# Editing a nanobody against a YqcC-like protein

A negatively charged glutamate sits on a helix of the target, a YqcC-like domain-containing protein from Gammaproteobacteria, between a tyrosine one turn before and a valine one turn after. Our binder, a nanobody, covers this helix and a neighboring loop. All structures and outcomes here come from computation, and real binding may differ.

Target: MNNQEVLALLDAMETELRCLNVWETCPPSSEALSSTTPFCIDTLQMSQWLQWVFMPRIRAIVEAGGVLPSGANMKPYAQEALPVDKIESEQLILLIERFDRLMQ

Starting nanobody: QVQLQESGGGLVQAGGSLRLSCAASGSGSNIFLFGWYRQAPGKQRELLASILRRGVTNYADSVKDRFTISRDNAKNTVYLQINSLKPEDTAVYYCNSLLVLSSRYKETYWGQGTQVTVSS

Numbering is sequential along each chain rather than by an antibody scheme. Each step edits the reference, meaning the best design so far.

## Step 1: Phe32Tyr + Arg54His + Val56Arg

In the binder's CDR1, Phe32 rests on target Ile41 and Val84. In CDR2, Arg54 lies against target Glu80 and Val56 against target Pro76. If these edits are made, the binder is predicted to bind far worse. No reliable pose emerges, so we cannot single out a cause, and the reference stays.

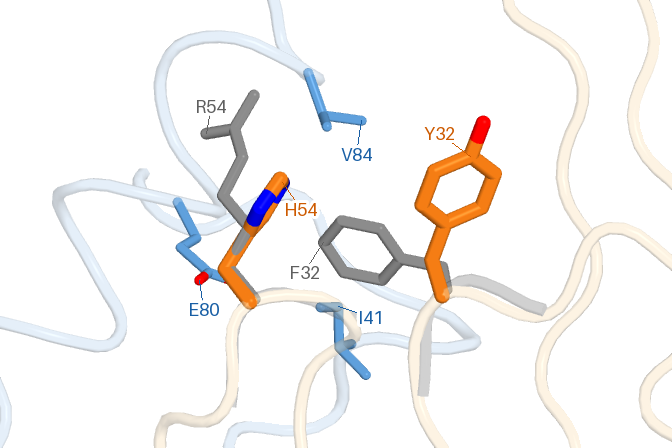
Phe32Tyr and Arg54His laid onto the earlier pose near target Ile41, Glu80 and Val84, with old side chains gray, new ones orange and target residues blue. Only one of the repeated predictions is pictured each time, with dashes for its possible hydrogen bonds; only those that persist from model to model count as bonds in the text.

## Step 2: Arg53Leu

Binder Arg53, in CDR2, only grazes target Glu80. When leucine is introduced, the modelled complex is tighter, and this becomes the reference. Leu53 is just as peripheral, but binder Val56 now reaches target Tyr77 and binder Asn58 meets target Pro38. The benefit may come from how the loop settles.

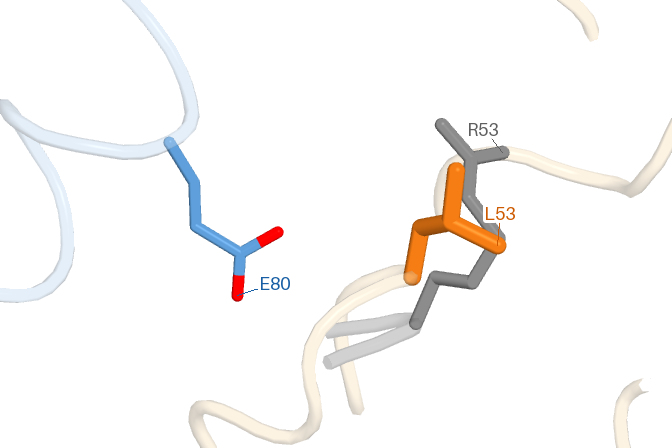
Arg53Leu beside target Glu80.

## Step 3: Phe32Asn + Leu52Val + Lys106Asn

Binder Phe32 covers target Ile41 and Val84, and Leu52 in CDR2 contacts target Tyr77 and Glu80. In CDR3, Lys106 hydrogen-bonds to the target backbone at Ile41 and Leu44, leans on Asp42 and forms a salt bridge with Asp85.

This variant should bind far less tightly than the reference and is dropped. It has no dependable pose. Losing hydrophobic surface and a positive charge together could explain that.

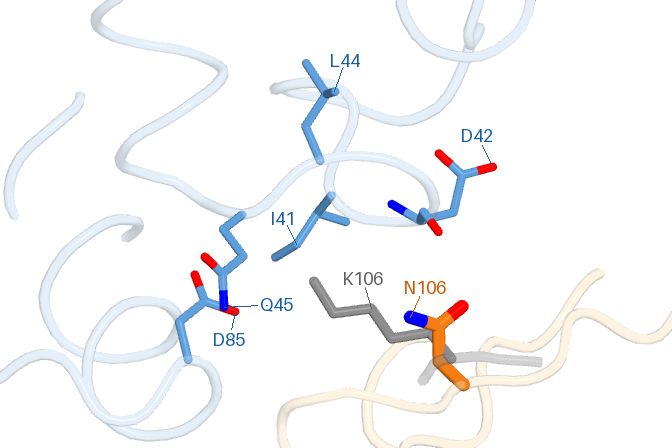
Lys106Asn laid onto the earlier pose near target Ile41, Asp42, Leu44 and Asp85.

## Step 4: Val56Ile

Binder Val56 sits against target Pro76, Tyr77 and Glu80, and its backbone hydrogen-bonds to Glu80. For the isoleucine variant, predicted affinity falls steeply, so valine stays. The complex cannot be placed with confidence. Isoleucine adds just one carbon, which suggests little spare room here.

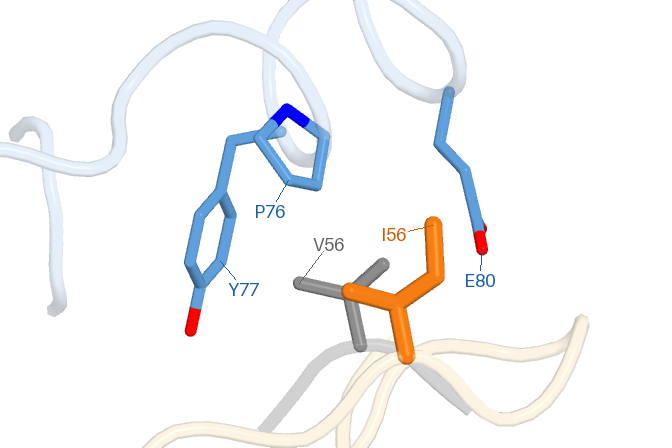
Val56Ile with target Pro76, Tyr77 and Glu80.

## Step 5: Leu53Ile + Ser103Asp

Binder Leu53 brushes target Glu80. Ser103, in CDR3, contacts target Asp85 and Lys86 and bonds through its backbone to target Gln45. The pair pushes predicted binding upward, and both edits enter the reference.

The backbone of Ile53 now hydrogen-bonds to Glu80, while Asp103 keeps the serine's contacts. The new bond may help, as may a negative charge near Lys86, but the two edits cannot be separated.

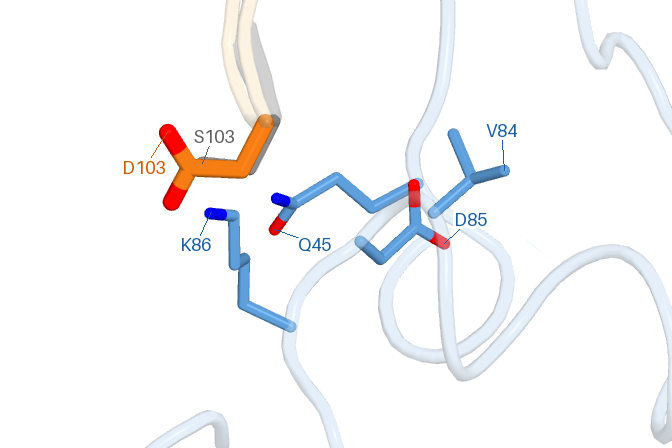
Ser103Asp with target Gln45, Asp85 and Lys86.

## Step 6: Asp103Pro

Binder Asp103 touches target Asp85 and Lys86, with a backbone bond to Gln45. If proline replaces it, the binder is expected to bind about equally well, leaving the reference unchanged.

Pro103 still meets Asp85 and Lys86 but loses the bond. Binder Leu33 also loses its contact with target Thr37, and binder Tyr37 its bond to target Thr36. Apparently the negative charge is dispensable.

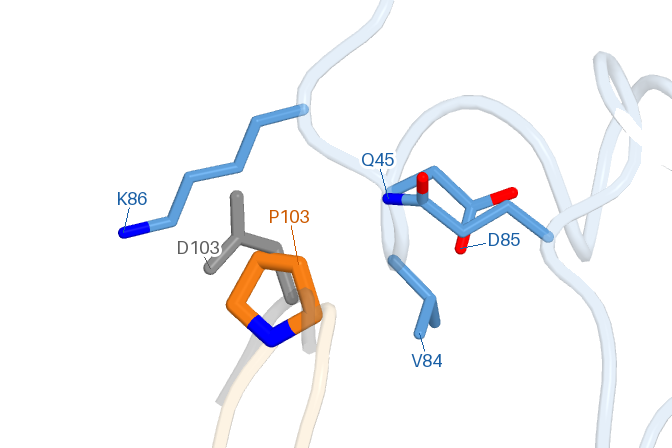
Asp103Pro with target Gln45, Asp85 and Lys86.

## Step 7: Asp103Pro + Lys106Arg

The same edit at binder Asp103 is now paired with one at Lys106, which contacts target Asp42 and Asp85 and the backbone of Ile41 and Leu44. When both are introduced, the computed complex is tighter, and it becomes the reference.

Arg106 keeps these contacts except the Leu44 bond, and Pro103 retains the backbone bond to target Gln45. Binder Phe32 gains target Glu80 and Ala81, and binder Leu52 gains Ile41, although the contacts with target Thr36 and Thr37 again go. Since proline alone was neutral, arginine probably makes the difference. Its broad, charged tip may suit this acidic patch.

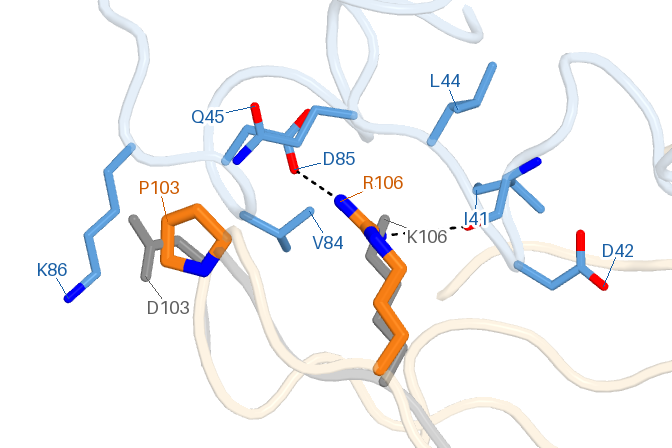
Lys106Arg and Asp103Pro with target Ile41, Asp42, Gln45, Asp85 and Lys86.

## Step 8: Leu33Arg

Binder Leu33, in CDR1, makes only glancing contact with target Thr37 and Ile41. The arginine variant should bind far less tightly and is set aside. Arg33 forms a salt bridge with target Glu80, but the nanobody docks differently. In this background, the new pairing may draw it away from a better arrangement.

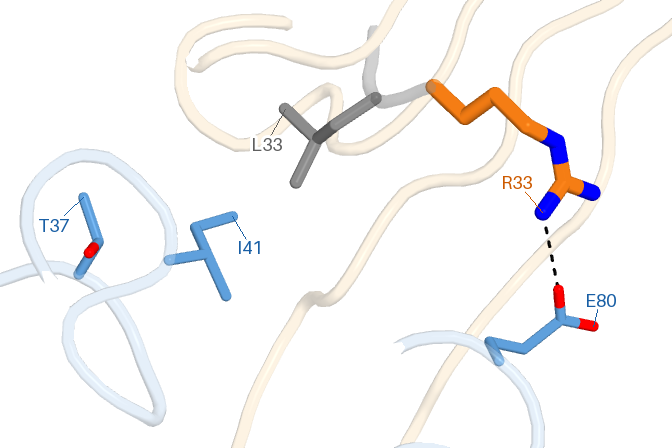
Leu33Arg with target Thr37, Ile41 and Glu80.

## Step 9: Phe32Leu + Leu33Gly + Leu52Phe

Binder Phe32 spans target Ile41, Glu80, Ala81 and Val84. Leu33 skims Thr37 and Ile41, and Leu52 contacts Ile41, Tyr77 and Glu80. For this variant, predicted affinity falls sharply, and the reference stands. No trustworthy pose results. Positions 32 and 52 remain hydrophobic, so shape may matter, though glycine could also loosen CDR1.

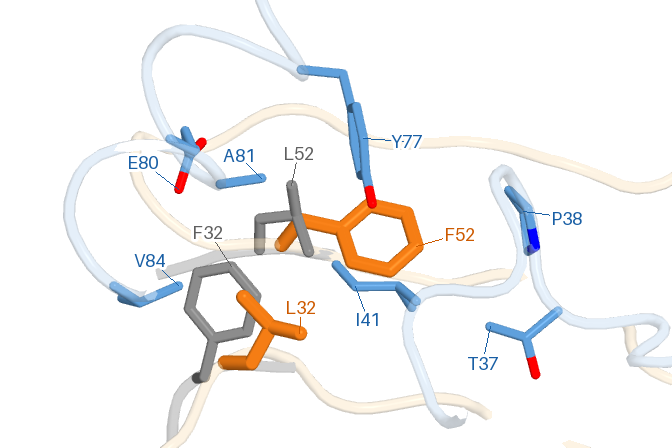
Phe32Leu and Leu52Phe laid onto the earlier pose near target Ile41, Tyr77, Glu80 and Val84.

## Step 10: Leu33Arg + Val56Ala

Binder Leu33 lies at the edge of target Thr37 and Ile41, while Val56 contacts target Pro76 and Glu80. Together the edits push modelled binding far downward, and neither is kept. The pose shifts again, with Arg33 paired to Glu80 and Ala56 just reaching target Val84. This resembles the effect of Leu33Arg alone.

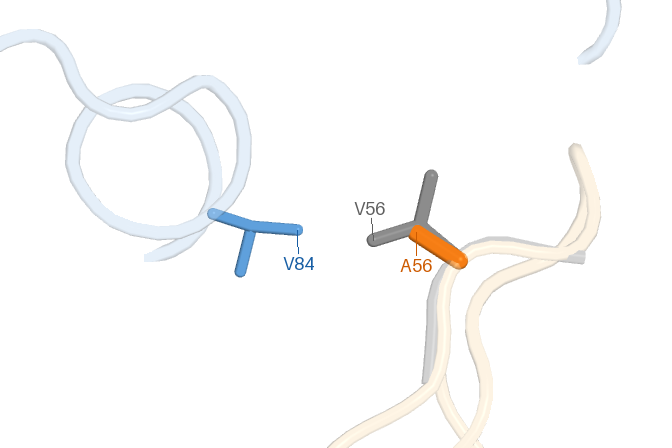
Val56Ala near target Val84, with the old binder laid onto the new pose.

## Step 11: Val56Ala

Here only binder Val56 changes, where it meets target Pro76 and Glu80. If this edit is made, the binder should bind about as well as the reference, which stays.

Ala56 contacts target Pro76 and Tyr77 and keeps its backbone bond to Glu80. Binder Ser50 gains a bond to Tyr77 and Arg106 one to the target's Leu44 backbone, while Phe32 loses target Ala81. Position 56 seems to tolerate shrinking better than growing.

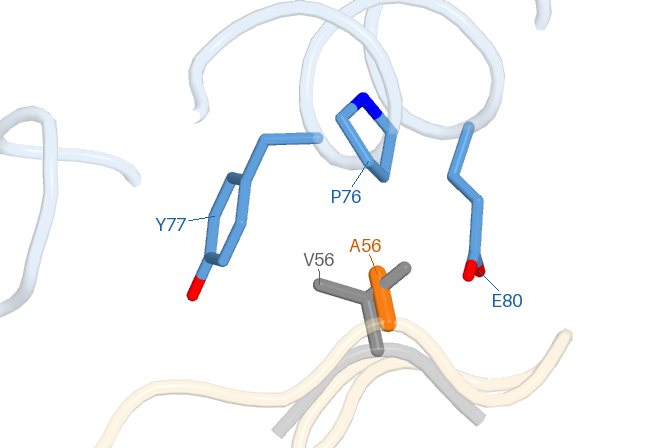
Val56Ala with target Pro76, Tyr77 and Glu80.

## Step 12: Leu33Arg + Ile53Arg

Binder Leu33 grazes target Thr37 and Ile41, and the Ile53 backbone bonds to target Glu80. When both become arginine, the predicted complex is about as tight as before, so the reference holds.

Arg33 now lies on Ile41, Arg53 keeps the backbone bond, and binder Leu52 loses Ile41. Arginine at 53 evidently makes Arg33 tolerable, though the contacts do not show how.

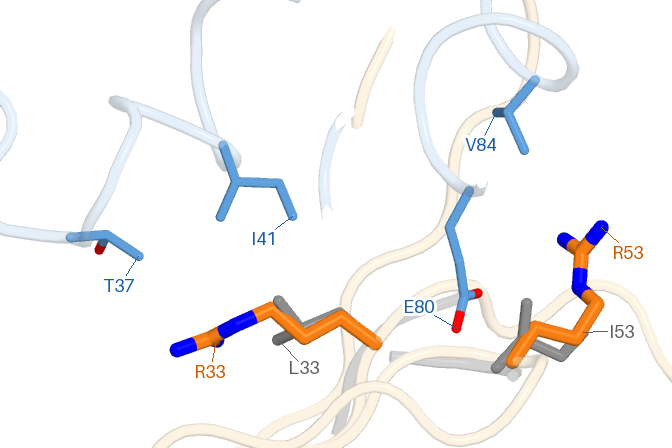
Leu33Arg and Ile53Arg with target Thr37, Ile41 and Glu80.

## Step 13: Phe32Tyr + Val56Ala

Binder Phe32 covers target Ile41, Glu80, Ala81 and Val84, and Val56 meets Pro76 and Glu80. This variant should bind much less tightly and is not kept.

Ala56 preserves the valine's contacts, but Tyr32 holds only Ile41 and Val84, and binder Leu52 loses Ile41. Because Val56Ala alone was neutral, tyrosine is the likely cause. Its hydroxyl may fit poorly against this largely nonpolar patch.

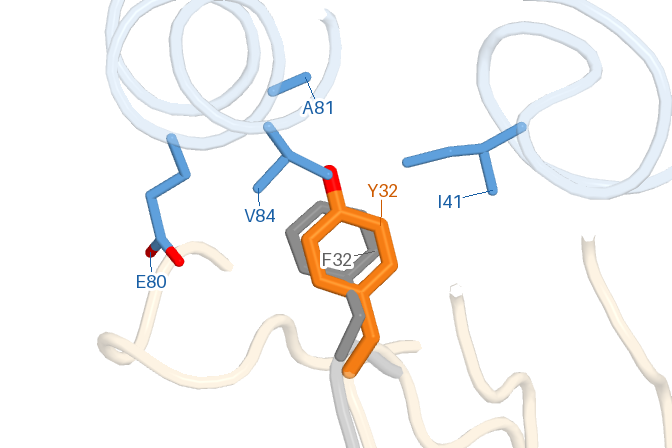
Phe32Tyr with target Ile41, Glu80, Ala81 and Val84.

## Step 14: Arg54Asn + Gly55Tyr + Val56Arg

All three CDR2 residues hydrogen-bond to target Glu80 through their backbones. Arg54 also bonds to the backbone of target Gln79, and Val56 touches target Pro76. For this variant, computed affinity falls a long way, and the reference remains. No convincing pose is found. Bulk at 55 and 56 may distort the turn that cradles Glu80.

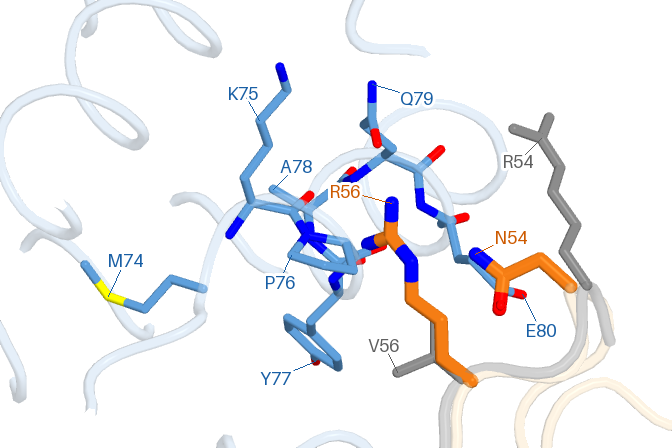
Val56Arg and Arg54Asn laid onto the earlier pose near target Pro76, Tyr77, Gln79 and Glu80.

## Step 15: Phe32Arg + Arg54Lys

Binder Phe32 bridges target Ile41 and the helix from Glu80 to Val84, while Arg54 engages target Gln79 and Glu80. These edits push predicted binding strongly downward and are discarded.

Arg32 forms a salt bridge with Glu80 but leaves Ile41, Ala81 and Val84. Lys54 holds Glu80 but loses Gln79. Binder Gly55 and Val56 lose their Glu80 bonds, and Leu52 loses Ile41. The added charge pair seems a poor trade for that network.

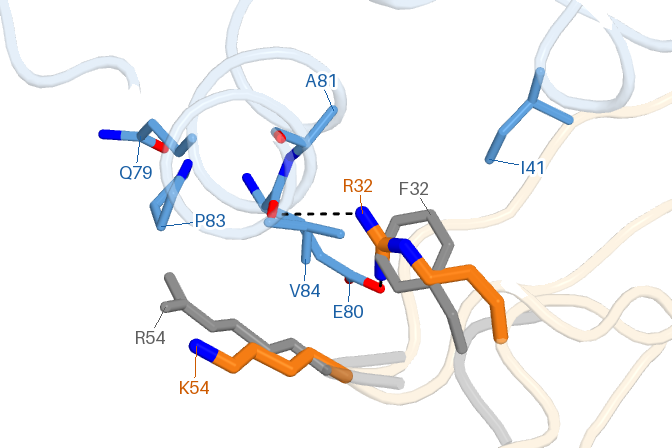
Phe32Arg and Arg54Lys with target Ile41, Gln79, Glu80 and Val84.

## Step 16: Arg104Trp + Arg106Phe

In CDR3, Arg104 hardly reaches target Gln45, whereas Arg106 contacts target Ile41, Asp42 and Asp85. If both turn aromatic, the binder is expected to bind far worse, so the arginines stay.

The nanobody adopts another pose, with Trp104 among target residues including Ile58, Pro69 and Met74, and Phe106 on target Trp49 and Tyr77. These extensive contacts apparently fail to replace the original ones, including the Asp85 salt bridge.

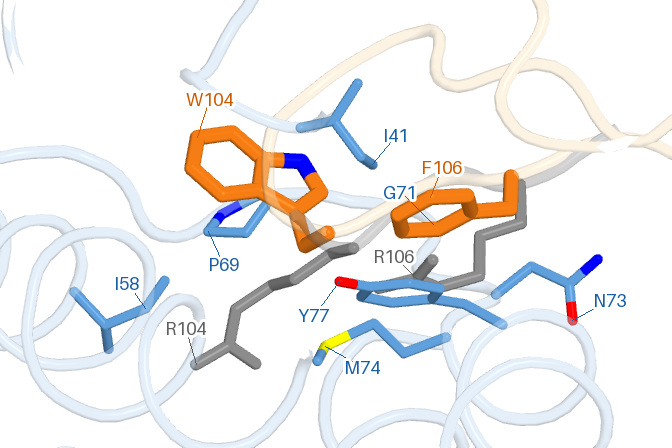
Arg104Trp and Arg106Phe near target Ile58, Pro69, Met74 and Tyr77, with the old binder laid onto the new pose.

## Step 17: Leu33Arg + Ile53Arg + Asn58Leu

Binder Leu33 skims target Thr37 and Ile41, Ile53 bonds to target Glu80, and Asn58 in CDR2 rests on target Pro38. When all three edits are introduced, the modelled complex is tighter, and it becomes the reference.

Arg33 lightly touches target Thr37, Pro38, Ile41 and Tyr77, Arg53 keeps the backbone bond, and Leu58 stays on Pro38. Binder Pro103 now packs against target Gln45, while Leu52 loses Ile41. The two arginines were neutral in step 12, which points to Leu58, plausibly a better partner than asparagine for proline's nonpolar ring.

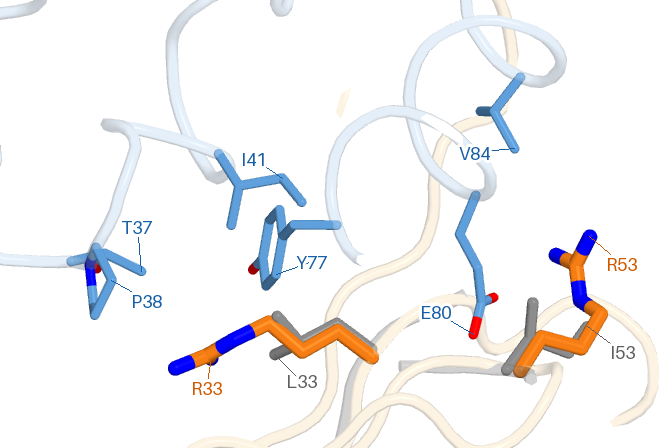
Leu33Arg and Ile53Arg with target Thr37, Pro38, Ile41, Tyr77 and Glu80.

## The resulting design

The best design comes from step 17 and is predicted to bind far better than the start, with a confidently modelled interface. Its net changes are Leu33Arg + Asn58Leu + Ser103Pro + Lys106Arg, as position 53 has returned to arginine.

Final nanobody: QVQLQESGGGLVQAGGSLRLSCAASGSGSNIFRFGWYRQAPGKQRELLASILRRGVTLYADSVKDRFTISRDNAKNTVYLQINSLKPEDTAVYYCNSLLVLSPRYRETYWGQGTQVTVSS

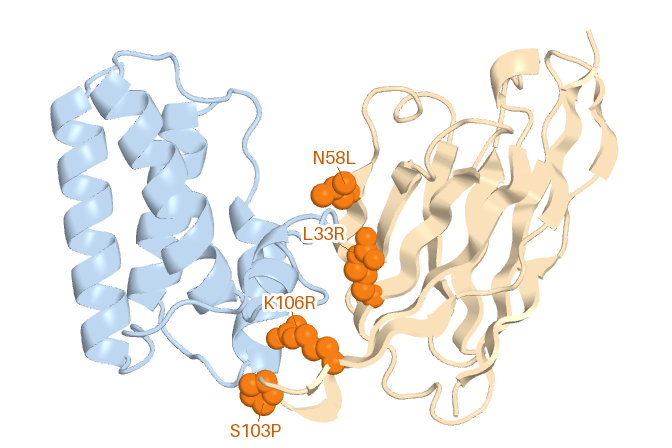
The final complex, with the target pale blue, the binder pale orange and side chains that differ from the start as orange spheres.

## What this target wants

The predictions favor a binder that holds target Glu80 with the CDR2 backbone from 53 to 56, keeping Arg54, Gly55 and a small valine or alanine at 56. Around this they favor nonpolar contacts: Phe32 across target Ile41, Ala81 and Val84, Leu52 on Tyr77, Leu47 and Leu58 on Pro38, Leu98 on Ile41 and Val100 on Val84. Target Asp42 and Asp85 call for a positive side chain at binder position 106, preferably arginine alongside Pro103.

They disfavor polar replacements for Phe32, extra bulk at 56, paired aromatics at 104 and 106, and Arg33 without Arg53. Above all, they discourage adding a salt bridge to Glu80 at the cost of the pose or of the backbone bonds already holding it.